The target was an S9 family peptidase.

Target sequence: MNARWISILGLLGGIIGLNASGQETSAPFHPIALWESNASKGVLLVAPGEMLIIDSKGDKYGKVHAKEPVYGATISPDGKKLVYITATGLWLAKLESGANYLVSSGVCGFFHWNVDGLSFLFSVDERGKDAPSSVSSIKFFWADGDGKNLKQVYP

Starting binder sequence: MEEFLEKLRRLAREIPSEQLERIVRFLERSFRAIEELRPYMRDIRWSFDDRRNRLTVIITDRRGNVYEGTVEFEVEEEGGIPWKIFNFDIRRVR

The two are predicted to dock like this:
């Protein structure tokens, strides 16, 4: 078992809980780690909308509640901001202040934080679920590190 | 990229998790969004390493800048607690 697995198992043991009889309470949700390979911190989904910000040792750096199931999440390089995606759109949370707000509605995709953490790239598919695949409606945006001042960059 | 998604879909069926299915659909949409960049780029190349469950994309823009995106998954087979770990990373390569 590598060190990443040991740290995650320790964290999950604390969250799920085990009693002395060896009886586990039912765990209806299988936790999922969303972790970028170059990041010192990652996201652990412990429920569809419950995100823990952790490092490879399992230390917690924050918790973010989403109103909807989370499809993707990535933490900023400095570990202080989280971008996540739901059916409603792309959201930004600030771990220190507790701010948590919608950046863009629509069918969103996320590609990366810039290395300096001062901006990020994302996409919006404006045609929705039934649009013909032959017609592109995807726009790409840069946003500043607070998810403000969006600028369309493609097309 | 289709081999990676097919492997993920099989995993999603083996572990009953609506959340994992949502993540898989999100990844598929993200990969399609990357493909929509092709008219604006010099090159986009995908590579799948089946042994590591790793998908890589290399994007070269019209100025010659090179970006590498990597996504991989693994399932914990030891310790008795099932896990899903996804590594996702897109960065500029110089």
């Amino acid at each position: 078992m590598n060190a990443r697995w040991i740290s995650i198992l320790g964290l999950l043991g604390g969250i799920i809980g085990l009693n002395a009889s060896g009886q586990e309470t039912s765990a209806p949700f299988h936790p999922i780690a969303l972790w970028e390979s170059n990041a010192s911190k990652g996201v652990l989904l412990v429920a569809p909308g419950e995100m823990l910000i952790i490092d490879s040792k399992g230390d917690k750096y924050g918790k973010v509640h989403a109103k909807e199931p989370v499809y993707g999440a990535t933490i900023s390089p400095d570990g202080k901001k989280l971008v996540y995606i739901t059916a409603t759109g792309l959201w930004l949370a600030k771990l220190e202040s507790g701010a948590n707000y919608l950046v863009s509605s629509g069918v969103c995709g996320f590609f990366h934080w810039n290395v300096d953490g001062l901006s990020f790239l994302f996409s919006v598919d404006e045609r929705g679920k039934d649009a013909p695949s032959s017609v592109s409606s995807i726009k790409f945006f840069w946003a500043d590190g607070d998810g403000k001042n969006l600028k369309q960059v493609y097309p | 990229m289709e081999e990676f998604l097919e492997k993920l879909r099989r995993l999603a069926r083996e572990i009953p998790s609506e959340q994992l299915e949502r993540i898989v659909r999100f990844l598929e949409r993200s990969f399609r969004a990357i493909e929509e960049l092709r008219p604006y780029m010099r090159d986009i190349r995908w590579s799948f390493d089946d042994r590591r469950n790793r998908l890589t994309v290399i994007i070269t823009d019209r100025r010659g800048n090179v970006y590498e995106g990597t996504v991989e998954f693994e399932v914990e087979e030891e310790g008795g607690i099932p896990w899903k770990i996804f590594n996702f990373d897109i960065r500029r390569v110089r």

Every structure and binding outcome described here was computed rather than measured.

## Design 1

Under p.Arg22Phe, p.Ile34Glu and p.Phe86Asn, predicted binding was far worse than for the starting design. In the binder's second helix, Arg22 had rested against target Pro69 and Tyr71, and Ile34 against target Phe111. Phe86, in its fourth strand, had grazed target Ala33 and Trp35. The variant could not be placed reliably. A charge beside the target's Phe111 ring may have been costly, but no substitution was isolated.

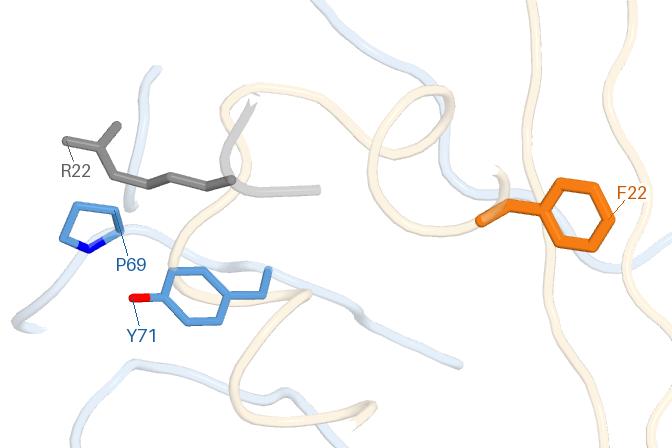
Overlay of p.Arg22Phe near target Pro69 and Tyr71, with the old side chain gray, the new one orange and target residues blue. Only one of the repeated predictions is pictured each time, with dashes for its possible hydrogen bonds; the text goes by what most predictions agree on, which may be fewer bonds.

## Design 2

In silico, the p.Phe86Tyr variant's affinity declined steeply relative to the current lead, still the starting design. Binder Phe86 had made only light contact with target Ala33 and Trp35, yet adding a hydroxyl left no dependable binding mode. The contacts did not explain so large an effect, although the site may have lacked room or a partner for the polar group.

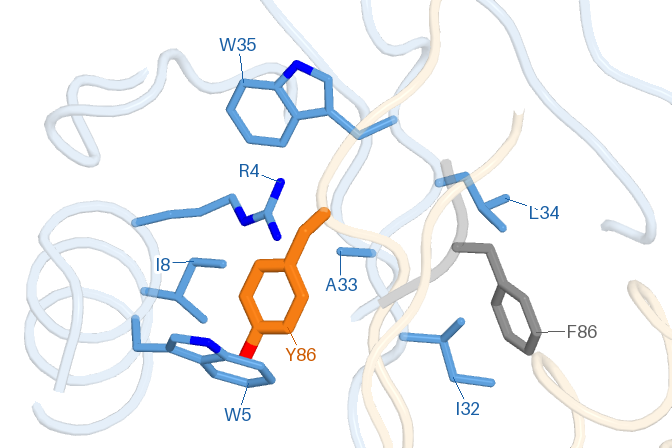
Overlay of p.Phe86Tyr near target Ile32, Ala33, Leu34 and Trp35.

## Design 3

The predicted effect of p.Ser30Leu, p.Tyr40Arg and p.Glu76Lys was a large reduction in target engagement. On the binder's second helix, Ser30 had brushed target Gly109 and Phe111, and Tyr40 had lain against target Tyr154 and Pro155. In its third strand, Glu76 had met target Trp5. With the variant's position uncertain, added bulk, lost aromatic packing and charge reversal all remained possible causes.

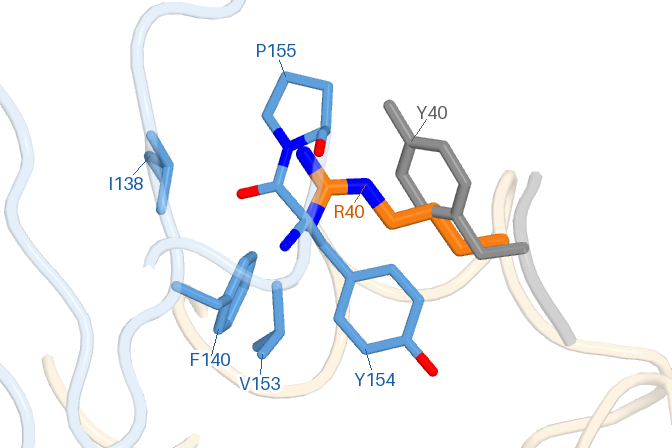
Overlay of p.Tyr40Arg near target Phe140, Tyr154 and Pro155.

## Design 4

Taken together, p.Ile34Phe and p.Trp83Phe appeared to disfavor predicted binding strongly. Binder Ile34 had contacted target Phe111, while Trp83 in the fourth strand had skimmed target Trp5 and Pro31. No credible complex emerged. Either the larger side chain at position 34 or the smaller ring at 83 could have spoiled the fit.

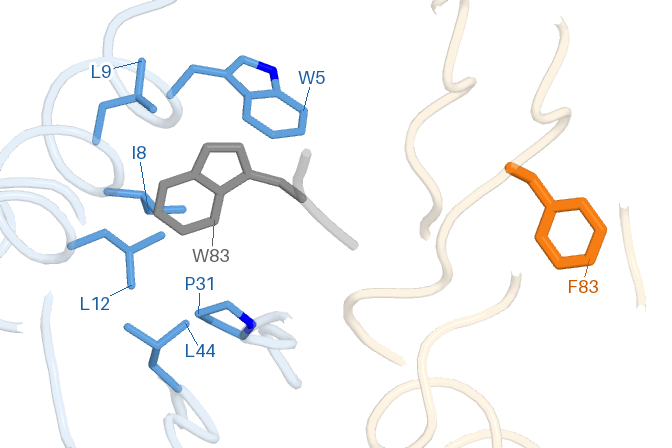
Overlay of p.Trp83Phe near target Trp5, Leu12 and Pro31.

## Design 5

Under p.Arg29Ala, p.Glu74Lys and p.Glu76Gln, modelled binding was far worse. Arg29 on the binder's second helix had reached target Val107, and both third-strand glutamates had leaned on target Trp5. The new arrangement was unresolved, so shortening the arginine could not be separated from altering the charge around the tryptophan.

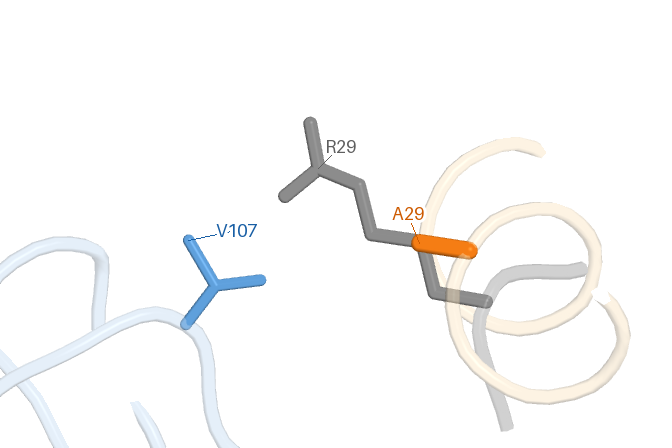
Overlay of p.Arg29Ala near target Val107.

## Design 6

In silico, the affinity of the variant carrying p.Ile34Thr and p.Asn87Lys fell far below that of the current lead. Binder Ile34 had sat against target Phe111, and Asn87 in the fourth strand had just reached target Trp35. No trustworthy contacts could be assigned afterwards. The smaller, more polar threonine or the charged lysine may have suited these aromatic neighbors poorly.

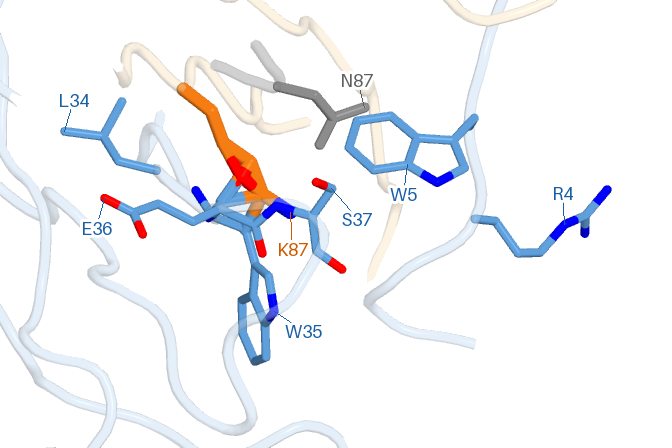
Close-up of p.Asn87Lys near target Leu34, Trp35 and Glu36.

## Design 7

With p.Tyr40Trp and p.Phe86Trp, computed target engagement was greatly reduced. Binder Tyr40 had covered target Tyr154 and Pro155, and binder Phe86 had lain near target Ala33 and Trp35. The variant had no well-defined position on the target. Both sites remained aromatic, suggesting that ring size or shape mattered at one or both.

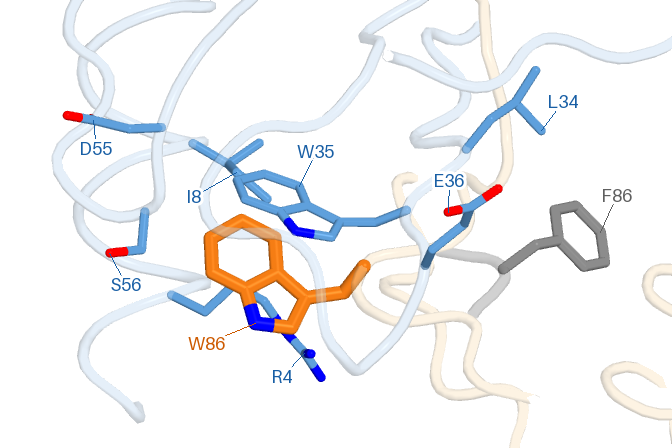
Overlay of p.Phe86Trp near target Leu34, Trp35 and Glu36.

## Design 8

Taken on its own, p.Asn87Phe appeared to favor predicted binding, and this design became the current lead. Whereas binder Asn87 had only grazed target Trp35, Phe87 packed against target Leu34 and Gly72 and formed a backbone-to-backbone hydrogen bond with Trp35. Elsewhere, binder Phe26 gained contact with target Phe111, binder Ile81 met target Trp5, and binder Ser30 formed a backbone hydrogen bond with target Gly109. The ring probably anchored the fourth strand on a nonpolar patch, helping it pair with the target's strand.

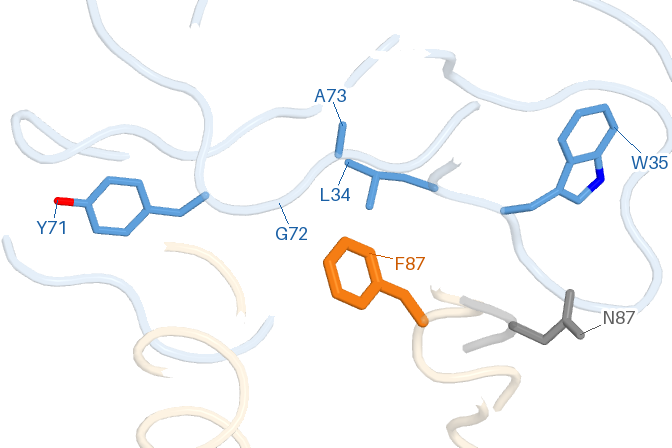
Overlay of p.Asn87Phe near target Leu34, Trp35 and Gly72.

## Design 9

Under p.Leu20Thr and p.Glu36His, both in the second helix, predicted binding was essentially unaffected, and neither was kept. Binder Thr20, like leucine, made marginal contact with target Ile32. Binder His36 retained packing against target Ile138 but lost the hydrogen bond to target Ser136, suggesting that this bond contributed little. Contacts around binder Ile81 and Trp83 also rearranged.

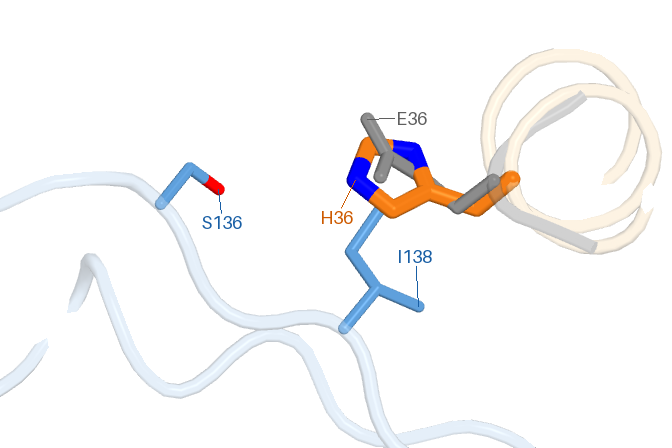
Close-up of p.Glu36His near target Ser136 and Ile138.

## Design 10

In silico, the affinity of the variant carrying p.Arg29Ile and p.Phe87Lys declined sharply relative to the current lead. Binder Arg29 had contacted target Val107 and hydrogen-bonded to the backbone of target Cys108, while binder Phe87 had covered target Leu34 and Gly72. The complex could not be modelled with confidence. Exchanging the favorable ring for a charge was a plausible cause, though the isoleucine may have contributed.

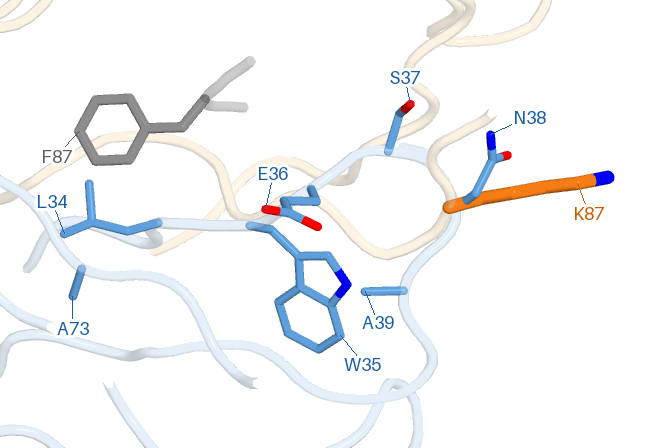
Overlay of p.Phe87Lys near target Leu34, Trp35 and Glu36.

## Design 11

The predicted effect of p.Glu36Ser and p.Lys84Val was improved target engagement, and both were carried forward. Binder Ser36 stayed against target Ile138 without the bond to target Ser136. In the fourth strand, Lys84 had packed against target Trp5 and Ala33, whereas Val84 made a backbone-to-backbone hydrogen bond with Ala33.

The binder also shifted. Among other changes, its Ile23 reached target Leu34 and its Ser30 lost the bond to target Gly109. Valine's β-branched side chain favors extended strands and may have promoted pairing, but the substitutions were not tested separately.

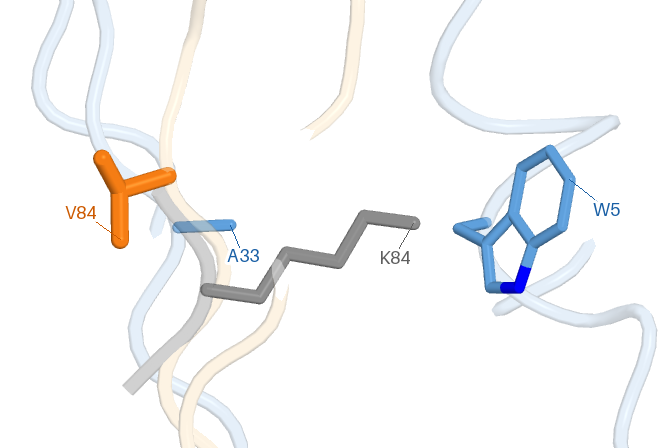
Close-up of p.Lys84Val near target Trp5 and Ala33.

## Design 12

Taken together, p.Pro16Gly, p.Pro82Tyr and p.Val84Ile appeared to favor modelled binding, and all entered the current lead. In a binder loop, Pro16 had brushed target His30, while Gly16 made no consistent contact. In the fourth strand, Tyr82 preserved proline's packing and backbone hydrogen bond with His30. Binder Ile84 kept the bond to target Ala33, added a backbone-to-backbone bond with target Pro31 and packed against target Ile32.

Among other changes, binder Trp83 reached target Ile16 and binder Met41 left target Tyr154. A larger β-branched residue and the removal of a strand proline may have extended the pairing, though no single substitution could be credited.

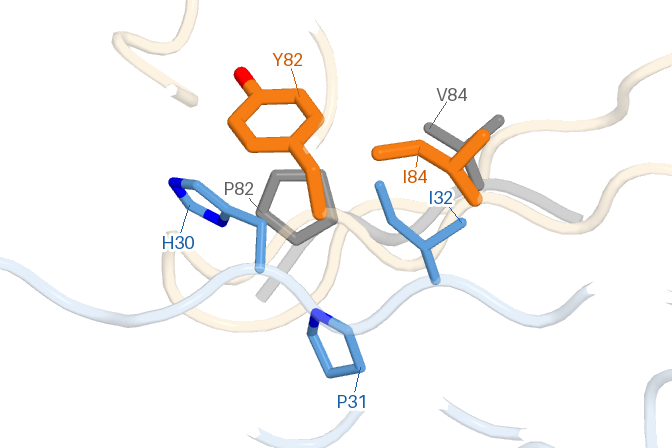
Close-up of p.Val84Ile and p.Pro82Tyr near target His30, Pro31 and Ile32.

## Design 13

Under p.Arg32Glu and p.Ile81Val, computed binding was about the same, and the current lead stood. Arg32 on the binder's second helix had formed a salt bridge with target Asp125 while lying near the like-charged target Arg127. Glu32 reversed this, bridging to Arg127 beside Asp125, so the electrostatic changes may have cancelled. It also lost contact with target Ile138. Binder Val81 still met target Pro31 but no longer Pro28.

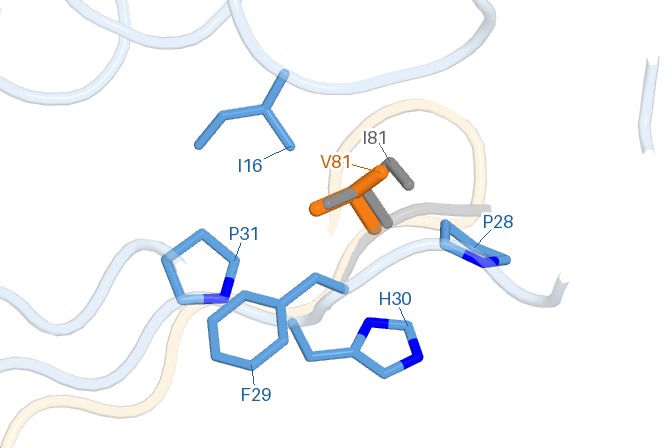
Close-up of p.Ile81Val near target Pro28 and Pro31.

## Design 14

In silico, the p.Arg29His variant's affinity was on par with the current lead, and it was not adopted. Binder His29 remained against target Val107 but gave up arginine's contact with target Tyr71 and its hydrogen bond to the target Cys108 backbone. Those interactions therefore seemed dispensable in this background.

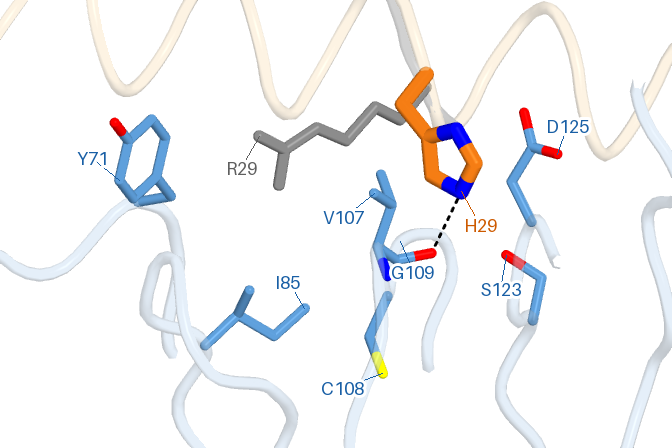
Close-up of p.Arg29His near target Tyr71, Val107 and Cys108.

## Design 15

With p.Arg22Trp, p.Phe26Gln and p.Phe88Tyr, predicted target engagement was comparable to that of the current lead, which was retained. Binder Trp22 kept contact with target Pro69 and Tyr71 and added Pro48. Binder Gln26 stayed against target Tyr71 and Ile85, trading packing at Gly72 and Gly109 for hydrogen bonds to the Cys108 and Gly109 backbone. In the fourth strand, Tyr88 preserved backbone pairing with target Trp35 and Ser37 and made further contact with both. These gains may have offset losses, including that of binder Ile23's contact with target Ile32.

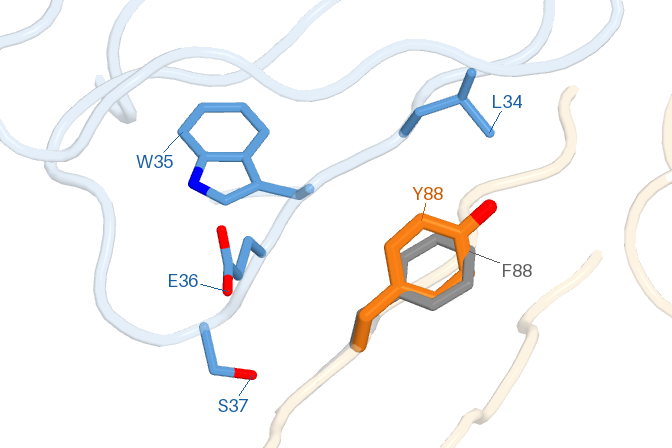
Close-up of p.Phe88Tyr near target Leu34, Trp35, Glu36 and Ser37.

## Design 16

Taken on its own, p.Gly80Thr appeared binding-neutral in the prediction and was not kept. This binder loop position only skirted target Pro28 and His30 with either residue, and was probably too peripheral to matter. Elsewhere, binder Glu76 met target Leu9, and binder Phe88 lost contact with target Glu36.

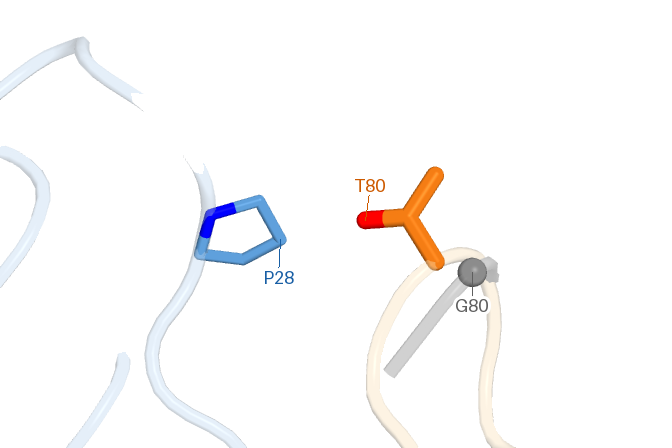
Close-up of p.Gly80Thr near target Pro28.

## Design 17

Under p.Ile90Tyr, predicted binding was largely unaffected, and the current lead was unchanged. In the binder's fourth strand, Ile90 had contacted target Phe110 and His112, whereas Tyr90 met only His112. The ring apparently offered no advantage over the compact aliphatic side chain.

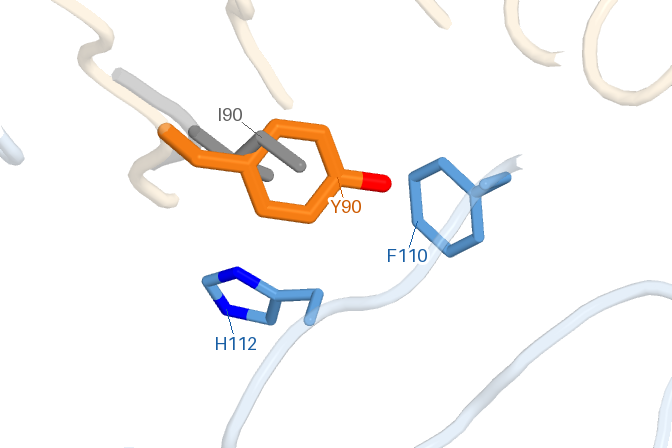
Close-up of p.Ile90Tyr near target Phe110 and His112.

## Overall ranking and target preferences

Design 12 was the best overall, with predicted binding far better than that of the starting design. It carried p.Pro16Gly, p.Glu36Ser, p.Pro82Tyr, p.Lys84Ile and p.Asn87Phe.

Final binder sequence: MEEFLEKLRRLAREIGSEQLERIVRFLERSFRAIESLRPYMRDIRWSFDDRRNRLTVIITDRRGNVYEGTVEFEVEEEGGIYWIIFFFDIRRVR

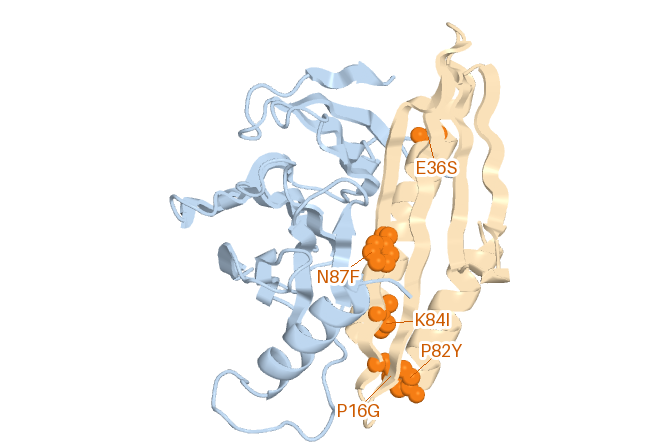
The final complex, with the target pale blue, the binder pale orange and side chains that differ from the start as orange spheres.

The predictions favored a hydrophobic fourth strand whose backbone paired, through binder positions 84, 86 and 88, with the target from Pro31 to Ser37. They preferred phenylalanine at 86 and 87 and, with less certain attribution, a β-branched residue at 84. In the final complex, binder Phe86 lay against target Ile32 and Leu34, while binder Phe87 had moved from its earlier site to pack against target Arg4 and Trp35.

The second helix supplied the other main surface. Its nonpolar Ile23 met target Ile32 and Leu34, its Phe26 met target Tyr71, its Ile34 now met target Phe110, and its Leu37 and Tyr40 covered target Tyr154. Predicted binding tolerated histidine at binder position 29, either charge at 32, several polar residues at 36, threonine at 80, tyrosine at 90, and the combined changes at 22, 26 and 88.

The clearest substitution to avoid was tyrosine at binder position 86, tested alone in the starting design. The predictions also disfavored designs with asparagine or tryptophan there, lysine at 87, or replacements of binder Ile34, Tyr40 or Glu76, although each of these was tested only alongside other substitutions.